# Design review: an antibody Fv against ICEBs1 excisionase

The target is the ICEBs1 excisionase from Eubacteriales.

Target sequence: MTGFIRAKEVCELLQCSSAMAYRIIARLNKELESKGYITISGRISKDYLCERMGIKNEQQRGTDSDDQTRHEAD

Starting binder, an Fv with a heavy chain (HC) and a light chain (LC): VH: EVQLQQSGAELVKPGASVKLSCTASGFTSDVFIIHWVKQRPEQGLEWIGRIINLIDNTKYDPKFQGKATITADTSSNAAYLQLSSLTSEDTAVYFCARKVSGLLYWGQGTLVTVSS VL: DIVLTQSPASLAVSLGQRATISCRASESVNFSGVISLHWYQQKPGQPPKLLIYRASNLESGIPTRFSGSGSRTDFTLTINPVEADDVATYYCQQNRNLSLAFGGGTKLEIK

Folding the sequences together gives this model.
């Protein structure tokens, strides 16, 4: 099980604006819902984001995701 | 190994259009952010624009608005750059670059020569 | 959008000496605690090659004689000592809001 991240953390991973982060989160959550997964509005599974965007989760070259890693999704 | 393979060199006349391709292979995802970059002979790098295929979103540098059109085909893992109304100022090498983990992977470049 | 101003435009340095290249951003490139300023080397006929990412991190396979420093808007690439293989053009590059900006380039020559 992997943590969920918010737009702020997506901005860090993708180096994008908050508005763009929300668009990407919404699109990825739509994909997950079409596959039968339960999603949380405004948040995305970090593993799914990294898999879809081609980012190695364990190989982050910066700060790890913050509170999401310590507290599993709502 | 990941690669961005760009289409071959183009020799075109002023006023024509050209469409360049950039095809990704070896990447683990069919979601991409692909940028296009222009470099005139002996000159610097100029960002043209990029496409995010996941959300079908494009953005262009204002200098290239109306000159460049960027499209993508997810099923082919390809992005395209169309340049219209070509002039001698469009003679350049055109690079594509794919953003992965905050870093860019570059194609080999495509030379476009506009000659009367 | 962010404008990157690179200086000098060209630089001639003796073998074994230090080369220093400056890049100034029109606004801060620190975005949510991540500095999105990178340094590339380009030789004729080749695509740009990454040297330094996020201002100061050396890319794998790049010699330790390349180093980067700086913060907010002022950044420096240092090559020390300069070797013959370092003859190239160097660019700073920024990527924020899924856009790219490049400095004008610095051509390094051996004198």
């Amino acid at each position: 099980m992997t943590g969920f991240i918010r737009a702020k953390e997506v901005c860090e991973l993708l180096q994008c604006s908050s508005a763009m982060a929300y668009r990407i989160i919404a699109r990825l959550n739509k994909e997950l819902e079409s596959k039968g997964y339960i999603t949380i509005s405004g948040r995305i599974s970090k593993d799914y984001l990294c898999e879809r965007m081609g980012i190695k989760n364990e190989q982050q070259r910066g700060t790890d995701s913050d509170d999401q890693t310590r507290h599993e999704a709502d | 190994e990941v690669q961005l393979q760009q289409s071959g060199a183009e020799l075109v006349k002023p006023g024509a259009s050209v469409k360049l391709s950039c095809t990704a292979s070896g990447f683990t995802s069919d979601v991409f952010i692909i940028h296009w970059v222009k470099q005139r002979p002996e000159q610097g790098l100029e960002w043209i624009g990029r496409i995010i295929n996941l959300i079908d979103n494009t953005k262009y540098d204002p200098k290239f608005q109306g000159k460049a059109t960027i499209t993508a085909d997810t099923s082919s893992n390809a992005a395209y750059l169309q340049l219209s109304s070509l002039t001698s100022e469009d003679t350049a090498v055109y690079f594509c670059a794919r953003k992965v983990s905050g870093l860019l992977y570059w194609g080999q470049g495509t030379l476009v020569t506009v000659s009367s | 959008d962010i404008v990157l101003t690179q200086s000098p435009a060209s630089l001639a340095v003796s073998l074994g000496q230090r080369a220093t290249i400056s890049c100034r951003a029109s606004e801060s490139v620190n975005f949510s605690g991540v500095i999105s300023l990178h340094w590339y080397q380009q030789k004729p006929g080749q695509p740009p090659k990454l040297l330094i990412y996020r201002a100061s991190n050396l890319e794998s396979g790049i010699p330790t004689r390349f180093s980067g420093s700086g913060s907010r808007t002022d950044f420096t690439l240092t090559i020390n000592p300069v070797e013959a293989d370092d003859v190239a053009t160097y660019y700073c590059q920024q990527n924020r809001n899924l856009s790219l900006a490049f400095g004008g380039g610095t051509k390094l020559e051996i004198k």

The structures and binding effects described below are plausible, but all of them are computed predictions and none has been measured.

## 1. LC R54E

R to E at position 54 of the LC is predicted to be unfavorable for binding the target. R54 sits in CDR-L2 and has no lasting contact with the target in the starting design, and E54 has none either. The mutation reverses the side chain's charge, and the modelled pose shifts. With no contact made or broken at this position, the contacts do not explain the loss. The starting design remains the working design.

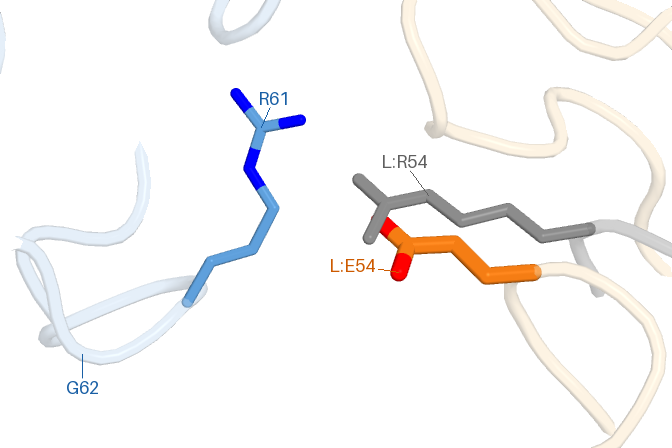
Close-up of LC R54E near target residues R61 and G62, with the old side chain in gray, the new one in orange and the target in blue. These views use one predicted model apiece and draw its polar contacts as dashes; the text goes by what most predictions agree on, which may be fewer bonds.

## 2. HC L54I with LC N97S

The mutant containing L to I at position 54 of the HC and N to S at position 97 of the LC is predicted to bind the target far more loosely. In the working design, L54 in CDR-H2 lies against the target's R27 and L28, and its backbone hydrogen-bonds to R27. N97 in CDR-L3 forms a backbone-to-backbone hydrogen bond with the target's Q15, while its side chain bonds to the backbone of S17 and rests against that residue. The mutant yields no pose reliable enough to show what I54 or S97 does instead. Both positions are in direct contact with the target, so either mutation, or the pair, could be responsible. The working design is unchanged.

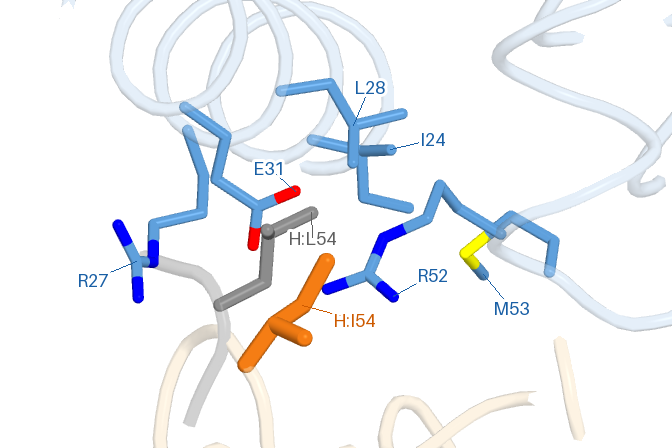
Close-up of HC L54I with target residues I24, R27, L28, E31, R52 and M53.

## 3. LC G33S

Judged against the working design, the mutant with G to S at position 33 of the LC is predicted to hold the target neither more firmly nor more loosely. This CDR-L1 position does not meet the target in any lasting way, before or after the mutation. The small polar side chain does come with one change next door: the binder's S32 gains a hydrogen bond to the target's E12. That extra bond brings no predicted gain overall. The mutation is not carried forward.

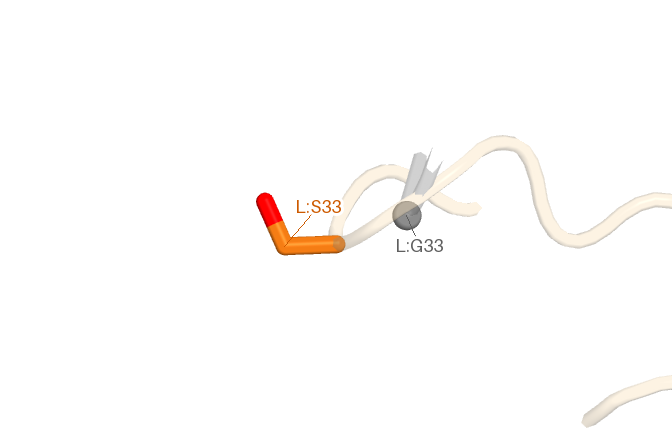
Close-up of LC G33S, where no target residue is close enough to be drawn.

## 4. HC S29A with LC E59L

When S to A at position 29 of the HC and E to L at position 59 of the LC go into the binder, predicted affinity for the target falls. S29, in CDR-H1, uses its side chain to hydrogen-bond to the backbone of the target's R52 and also lies against that residue. A29 only grazes the target's E51, R52, M53 and G54. In CDR-L2, E59 has no lasting contact, and L59 gains just a light touch on the target's R70. Alanine has no hydroxyl group with which to keep the bond to R52, which probably contributes to the loss, but E59L changes at the same time and its share is unknown. The working design stays as it was.

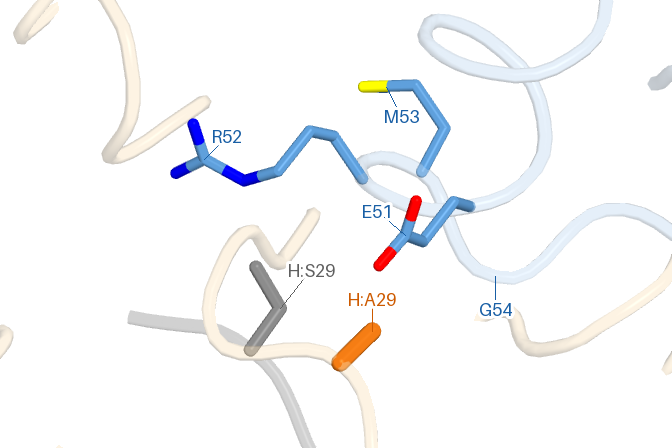
Close-up of HC S29A with target residues E51, R52, M53 and G54.

## 5. LC F31G with LC R54I

F to G at position 31 and R to I at position 54, both in the LC, are together predicted to be unfavorable for binding the target. F31, in CDR-L1, lightly brushes the target's Q15 and C16. G31 has no side chain to do this, though its backbone picks up a hydrogen bond to Q15. Position 54 makes no lasting contact with either residue. The pose shifts, and the binder's V31 on the HC loses its packing against the target's M53. Losing the aromatic ring may matter, but the two mutations cannot be separated here. Neither is kept.

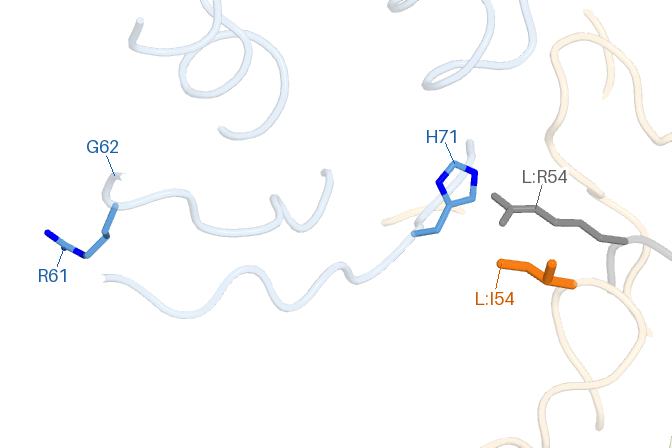
Close-up of LC R54I near target residues R61, G62 and H71.

## 6. HC I34L with LC G33S

The mutant containing I to L at position 34 of the HC and G to S at position 33 of the LC is predicted to bind the target more tightly. I34 is in CDR-H1 and G33 in CDR-L1, and neither position has a lasting contact with the target before or after. The pose shifts, but the contacts do not explain the improvement. G33S alone made no predicted difference in trial 3, so the gain seems to need I34L, either by itself or in combination with G33S. I34L has not been modelled alone, so that question stays open. Both mutations are carried forward, and this mutant becomes the working design.

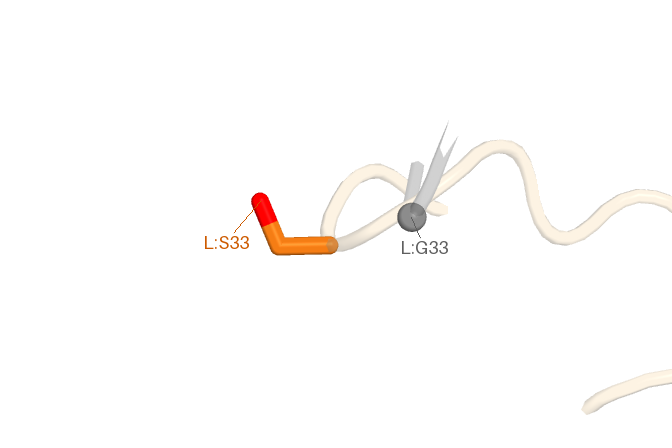
Close-up of LC G33S in the mutant that also carries HC I34L, with no target residue close enough to be drawn.

## 7. HC L103W with LC N97Y

Judged against the new working design, the mutant with L to W at position 103 of the HC and N to Y at position 97 of the LC is predicted to hold the target about equally well. L103, in CDR-H3, leans on the target's R61, and W103 loses that contact. At LC 97, the backbone-to-backbone bond with the target's Q15 survives. The asparagine side chain's bond to the backbone of S17 gives way to packing by tyrosine against the same residue.

The pose shifts, and other contacts are exchanged. The binder's HC S29 now packs against the target's R52 and HC K99 against L14, while HC S101 loses a backbone-to-backbone bond with G54 and LC E59 loses a salt bridge with R61. These gains and losses may offset each other. The working design is retained.

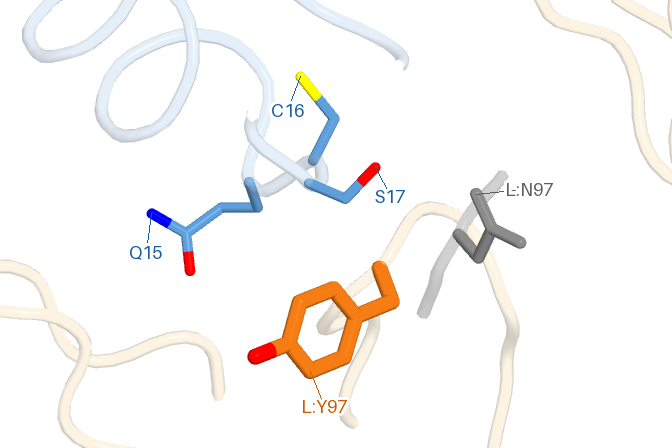
Close-up of LC N97Y with target residues Q15, C16 and S17.

## 8. HC I55R with LC N97P

When I to R at position 55 of the HC and N to P at position 97 of the LC go into the binder, predicted affinity for the target falls sharply. I55, in CDR-H2, nestles against the target's M20, R23 and R27. N97 holds its backbone-to-backbone bond with Q15 and its side-chain bond to the backbone of S17. No trustworthy pose emerges for the mutant, so its new contacts cannot be read. Arginine would bring a positive charge close to two target arginines, and repulsion is a likely part of the cost. The proline may contribute as well, and nothing here separates the two. The working design stands.

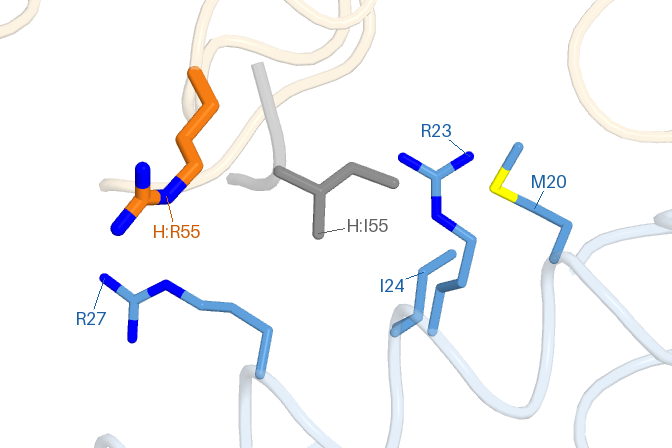
Close-up of HC I55R, laid onto the earlier design's pose, with target residues M20, R23, I24 and R27.

## 9. HC D30N with HC L54S

D to N at position 30 and L to S at position 54, both in the HC, are together predicted to be strongly unfavorable for binding the target. D30, in CDR-H1, forms a salt bridge with the target's R52. L54 covers R27 and L28 and bonds to R27 through its backbone. Again the modelled pose is too uncertain to read. Asparagine has no charge to sustain the salt bridge and serine has far less nonpolar surface than leucine, so both changes could plausibly hurt, in proportions that remain unknown. Neither is kept.

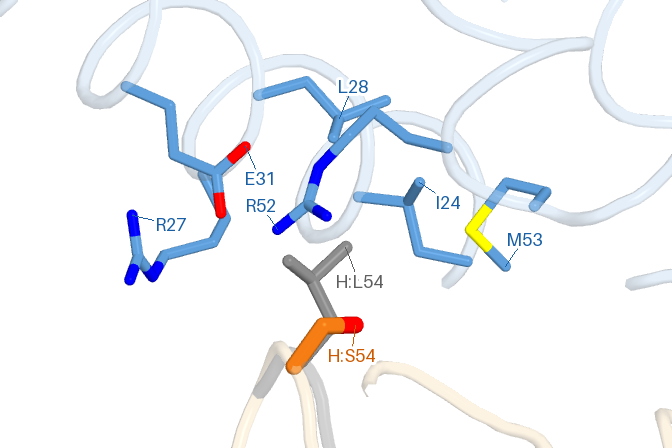
Close-up of HC L54S, laid onto the earlier design's pose, with target residues I24, R27, L28, E31, R52 and M53.

## 10. HC I52F

The mutant containing I to F at position 52 of the HC is predicted to bind the target more tightly. In the working design, this CDR-H2 residue packs only against the target's M20. F52 reaches M20, I24 and M53, and the binder's LC L98 also gains contact with M20. In exchange, HC I33 loses its packing on M53, and HC S101 loses its backbone-to-backbone bond with G54. The likely reason for the net gain is that the larger aromatic side chain covers more of a nonpolar patch. F52 is carried forward in a new working design.

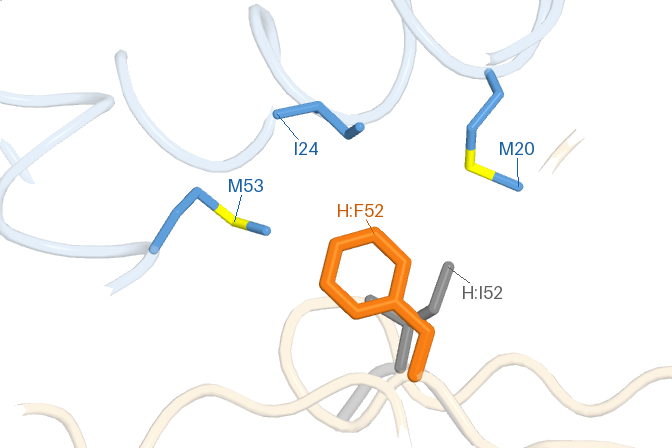
Close-up of HC I52F with target residues M20, I24 and M53.

## 11. LC Y53L

Judged against the working design, the mutant with Y to L at position 53 of the LC is predicted to hold the target neither more firmly nor more loosely. Y53 is a framework residue that only skims the target's R61, and L53 gives up even that. Elsewhere, the binder's LC V34 gains packing against the target's Q15. So slight a contact probably contributes little, which would fit the unchanged prediction. Y53 stays.

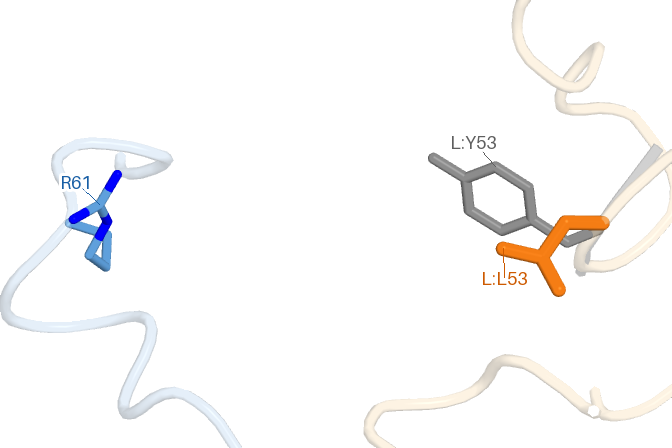
Close-up of LC Y53L with target residue R61.

## 12. HC K99L

When K to L at position 99 of the HC goes into the binder, predicted affinity for the target rises. K99, in CDR-H3, has only a faint contact with the target's L14, and L99 has no lasting contact at all. Replacing a charged side chain with a nonpolar one near a leucine may help, but the contacts themselves do not account for the gain. L99 is carried forward, and this mutant is now the working design.

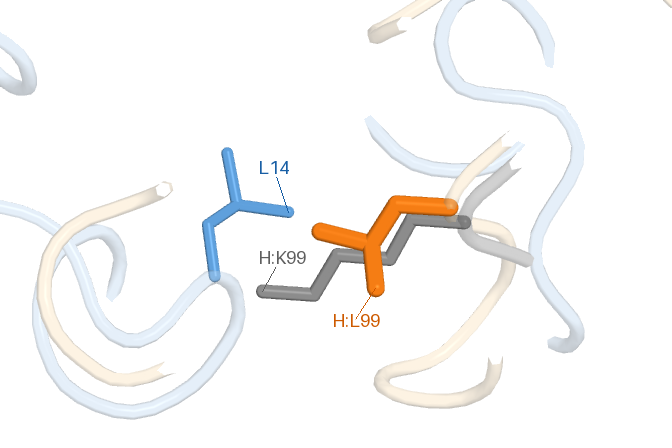
Close-up of HC K99L with target residue L14.

## 13. LC E59A with LC L98D

E to A at position 59 and L to D at position 98, both in the LC, are together predicted to be strongly unfavorable for binding the target. E59 has no lasting contact in the working design, and neither does A59. L98, in CDR-L3, packs against the target's C16. D98 touches both C16 and M20 and adds a hydrogen bond to S17, so the mutant looks better connected yet fares far worse. A charged side chain beside C16 and M20 is probably poorly suited to such nonpolar surroundings. The working design is kept.

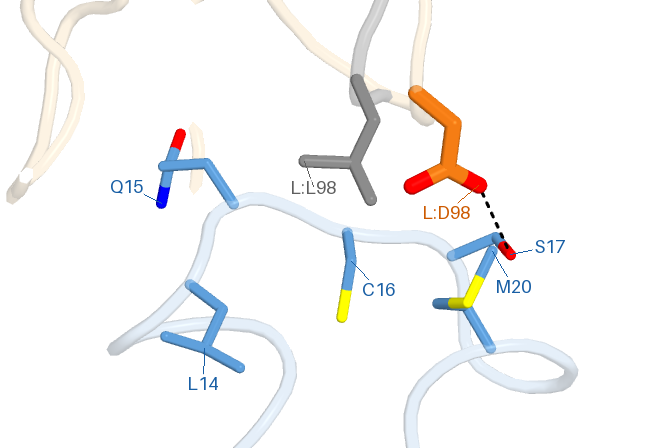
Close-up of LC L98D, in the mutant with E59A, with target residues L14, Q15, C16, S17 and M20.

## 14. HC I55L with LC L98D

The mutant containing I to L at position 55 of the HC and L to D at position 98 of the LC is predicted to bind the target far more loosely. L55 keeps the same neighbors as I55: the target's M20, R23 and R27. D98 again sits against C16 and M20, this time without a bond to S17. Around them, the binder's LC V34 gains packing on E12, but LC F31 loses its packing on Q15 and LC N97 loses its backbone-to-backbone bond with Q15. The charge at LC 98 is again a plausible cause, although this pair does not isolate it. The working design does not change.

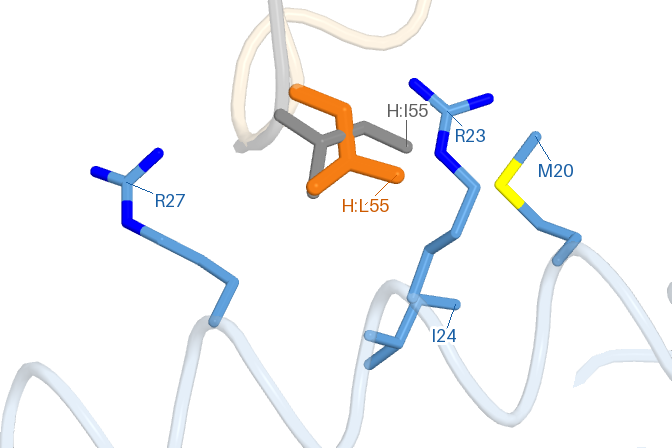
Close-up of HC I55L with target residues M20, R23, I24 and R27.

## 15. LC L98D

Judged against the working design, the mutant with only L to D at position 98 of the LC is predicted to have a much looser hold on the target. D98 still rests against the target's C16 and gains a hydrogen bond to S17. The binder's HC I33 gains packing on M53, while LC F31 loses its packing on Q15. With no second mutation present, the large loss belongs to L98D. One new polar bond apparently does not repay the cost of placing a charge in this nonpolar spot. L98 stays.

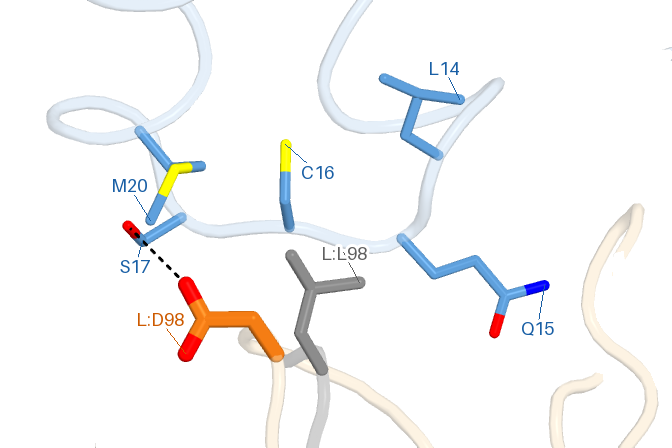
Close-up of LC L98D as a single mutation, with target residues L14, Q15, C16, S17 and M20.

## The best design

The overall best is the mutant from trial 12, which carries I34L, I52F and K99L in the HC and G33S in the LC. It is predicted to bind far more tightly than the starting design.

Final binder: VH: EVQLQQSGAELVKPGASVKLSCTASGFTSDVFILHWVKQRPEQGLEWIGRIFNLIDNTKYDPKFQGKATITADTSSNAAYLQLSSLTSEDTAVYFCARLVSGLLYWGQGTLVTVSS VL: DIVLTQSPASLAVSLGQRATISCRASESVNFSSVISLHWYQQKPGQPPKLLIYRASNLESGIPTRFSGSGSRTDFTLTINPVEADDVATYYCQQNRNLSLAFGGGTKLEIK

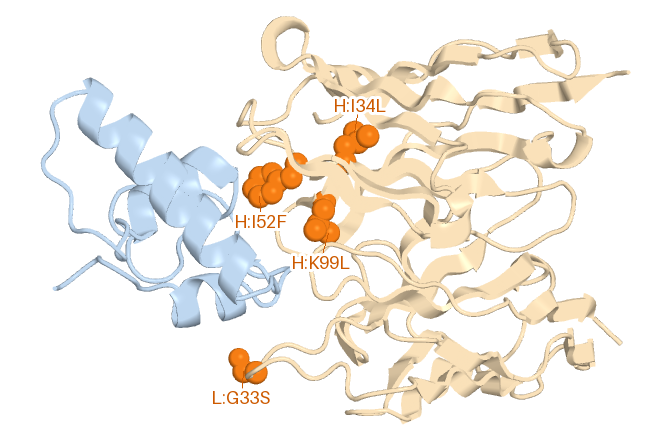
The whole final complex, with the target in pale blue, the binder in pale orange and the side chains that differ from the start shown as orange spheres.

## What this target wants from a binder

The predictions favor a nonpolar center on the HC. Position 52 gives the clearest lesson: a large aromatic side chain there spans the target's M20, I24 and M53, and F does better than I. Next to it, I55 covers M20, R23 and R27, while L54 covers R27 and L28. Nonpolar side chains look right at both, since arginine at 55 and serine at 54 each appear in mutants that fare far worse, though always with a partner mutation. Even L54I belongs to a failing pair, so leucine is the safer choice at 54. I55L has been modelled only alongside the damaging L98D and remains unjudged.

At the edge of the HC site, the predictions favor a negative charge at position 30 to pair with the target's R52, and a small hydroxyl side chain at 29 to bond to that residue's backbone. Both lessons rest on paired mutations. V31 adds nonpolar contact with R52 and M53.

On the LC, position 98 should stay nonpolar against the target's C16. Aspartate there is the best-supported thing to avoid, because it does great predicted harm even alone. N97 keeps a backbone-to-backbone bond with Q15. Tyrosine is tolerated there in one pair, whereas serine and proline each occur in pairs that fail badly. F31, S32 and V34 complete the LC contact around C11, E12 and Q15, and F31 is best left aromatic, with the caution that its glycine mutant also changed position 54.

Some positions matter without visible contacts. R54 on the LC is better left alone, since glutamate is unfavorable by itself and isoleucine is unfavorable in a pair. Leucine at HC 99 is favored, as is leucine at HC 34 together with serine at LC 33, and the contacts explain neither result. Above all, the predictions advise against counting contacts as a guide: L98D gains a hydrogen bond and still loses badly, because the character of the side chain has to suit the surface it meets.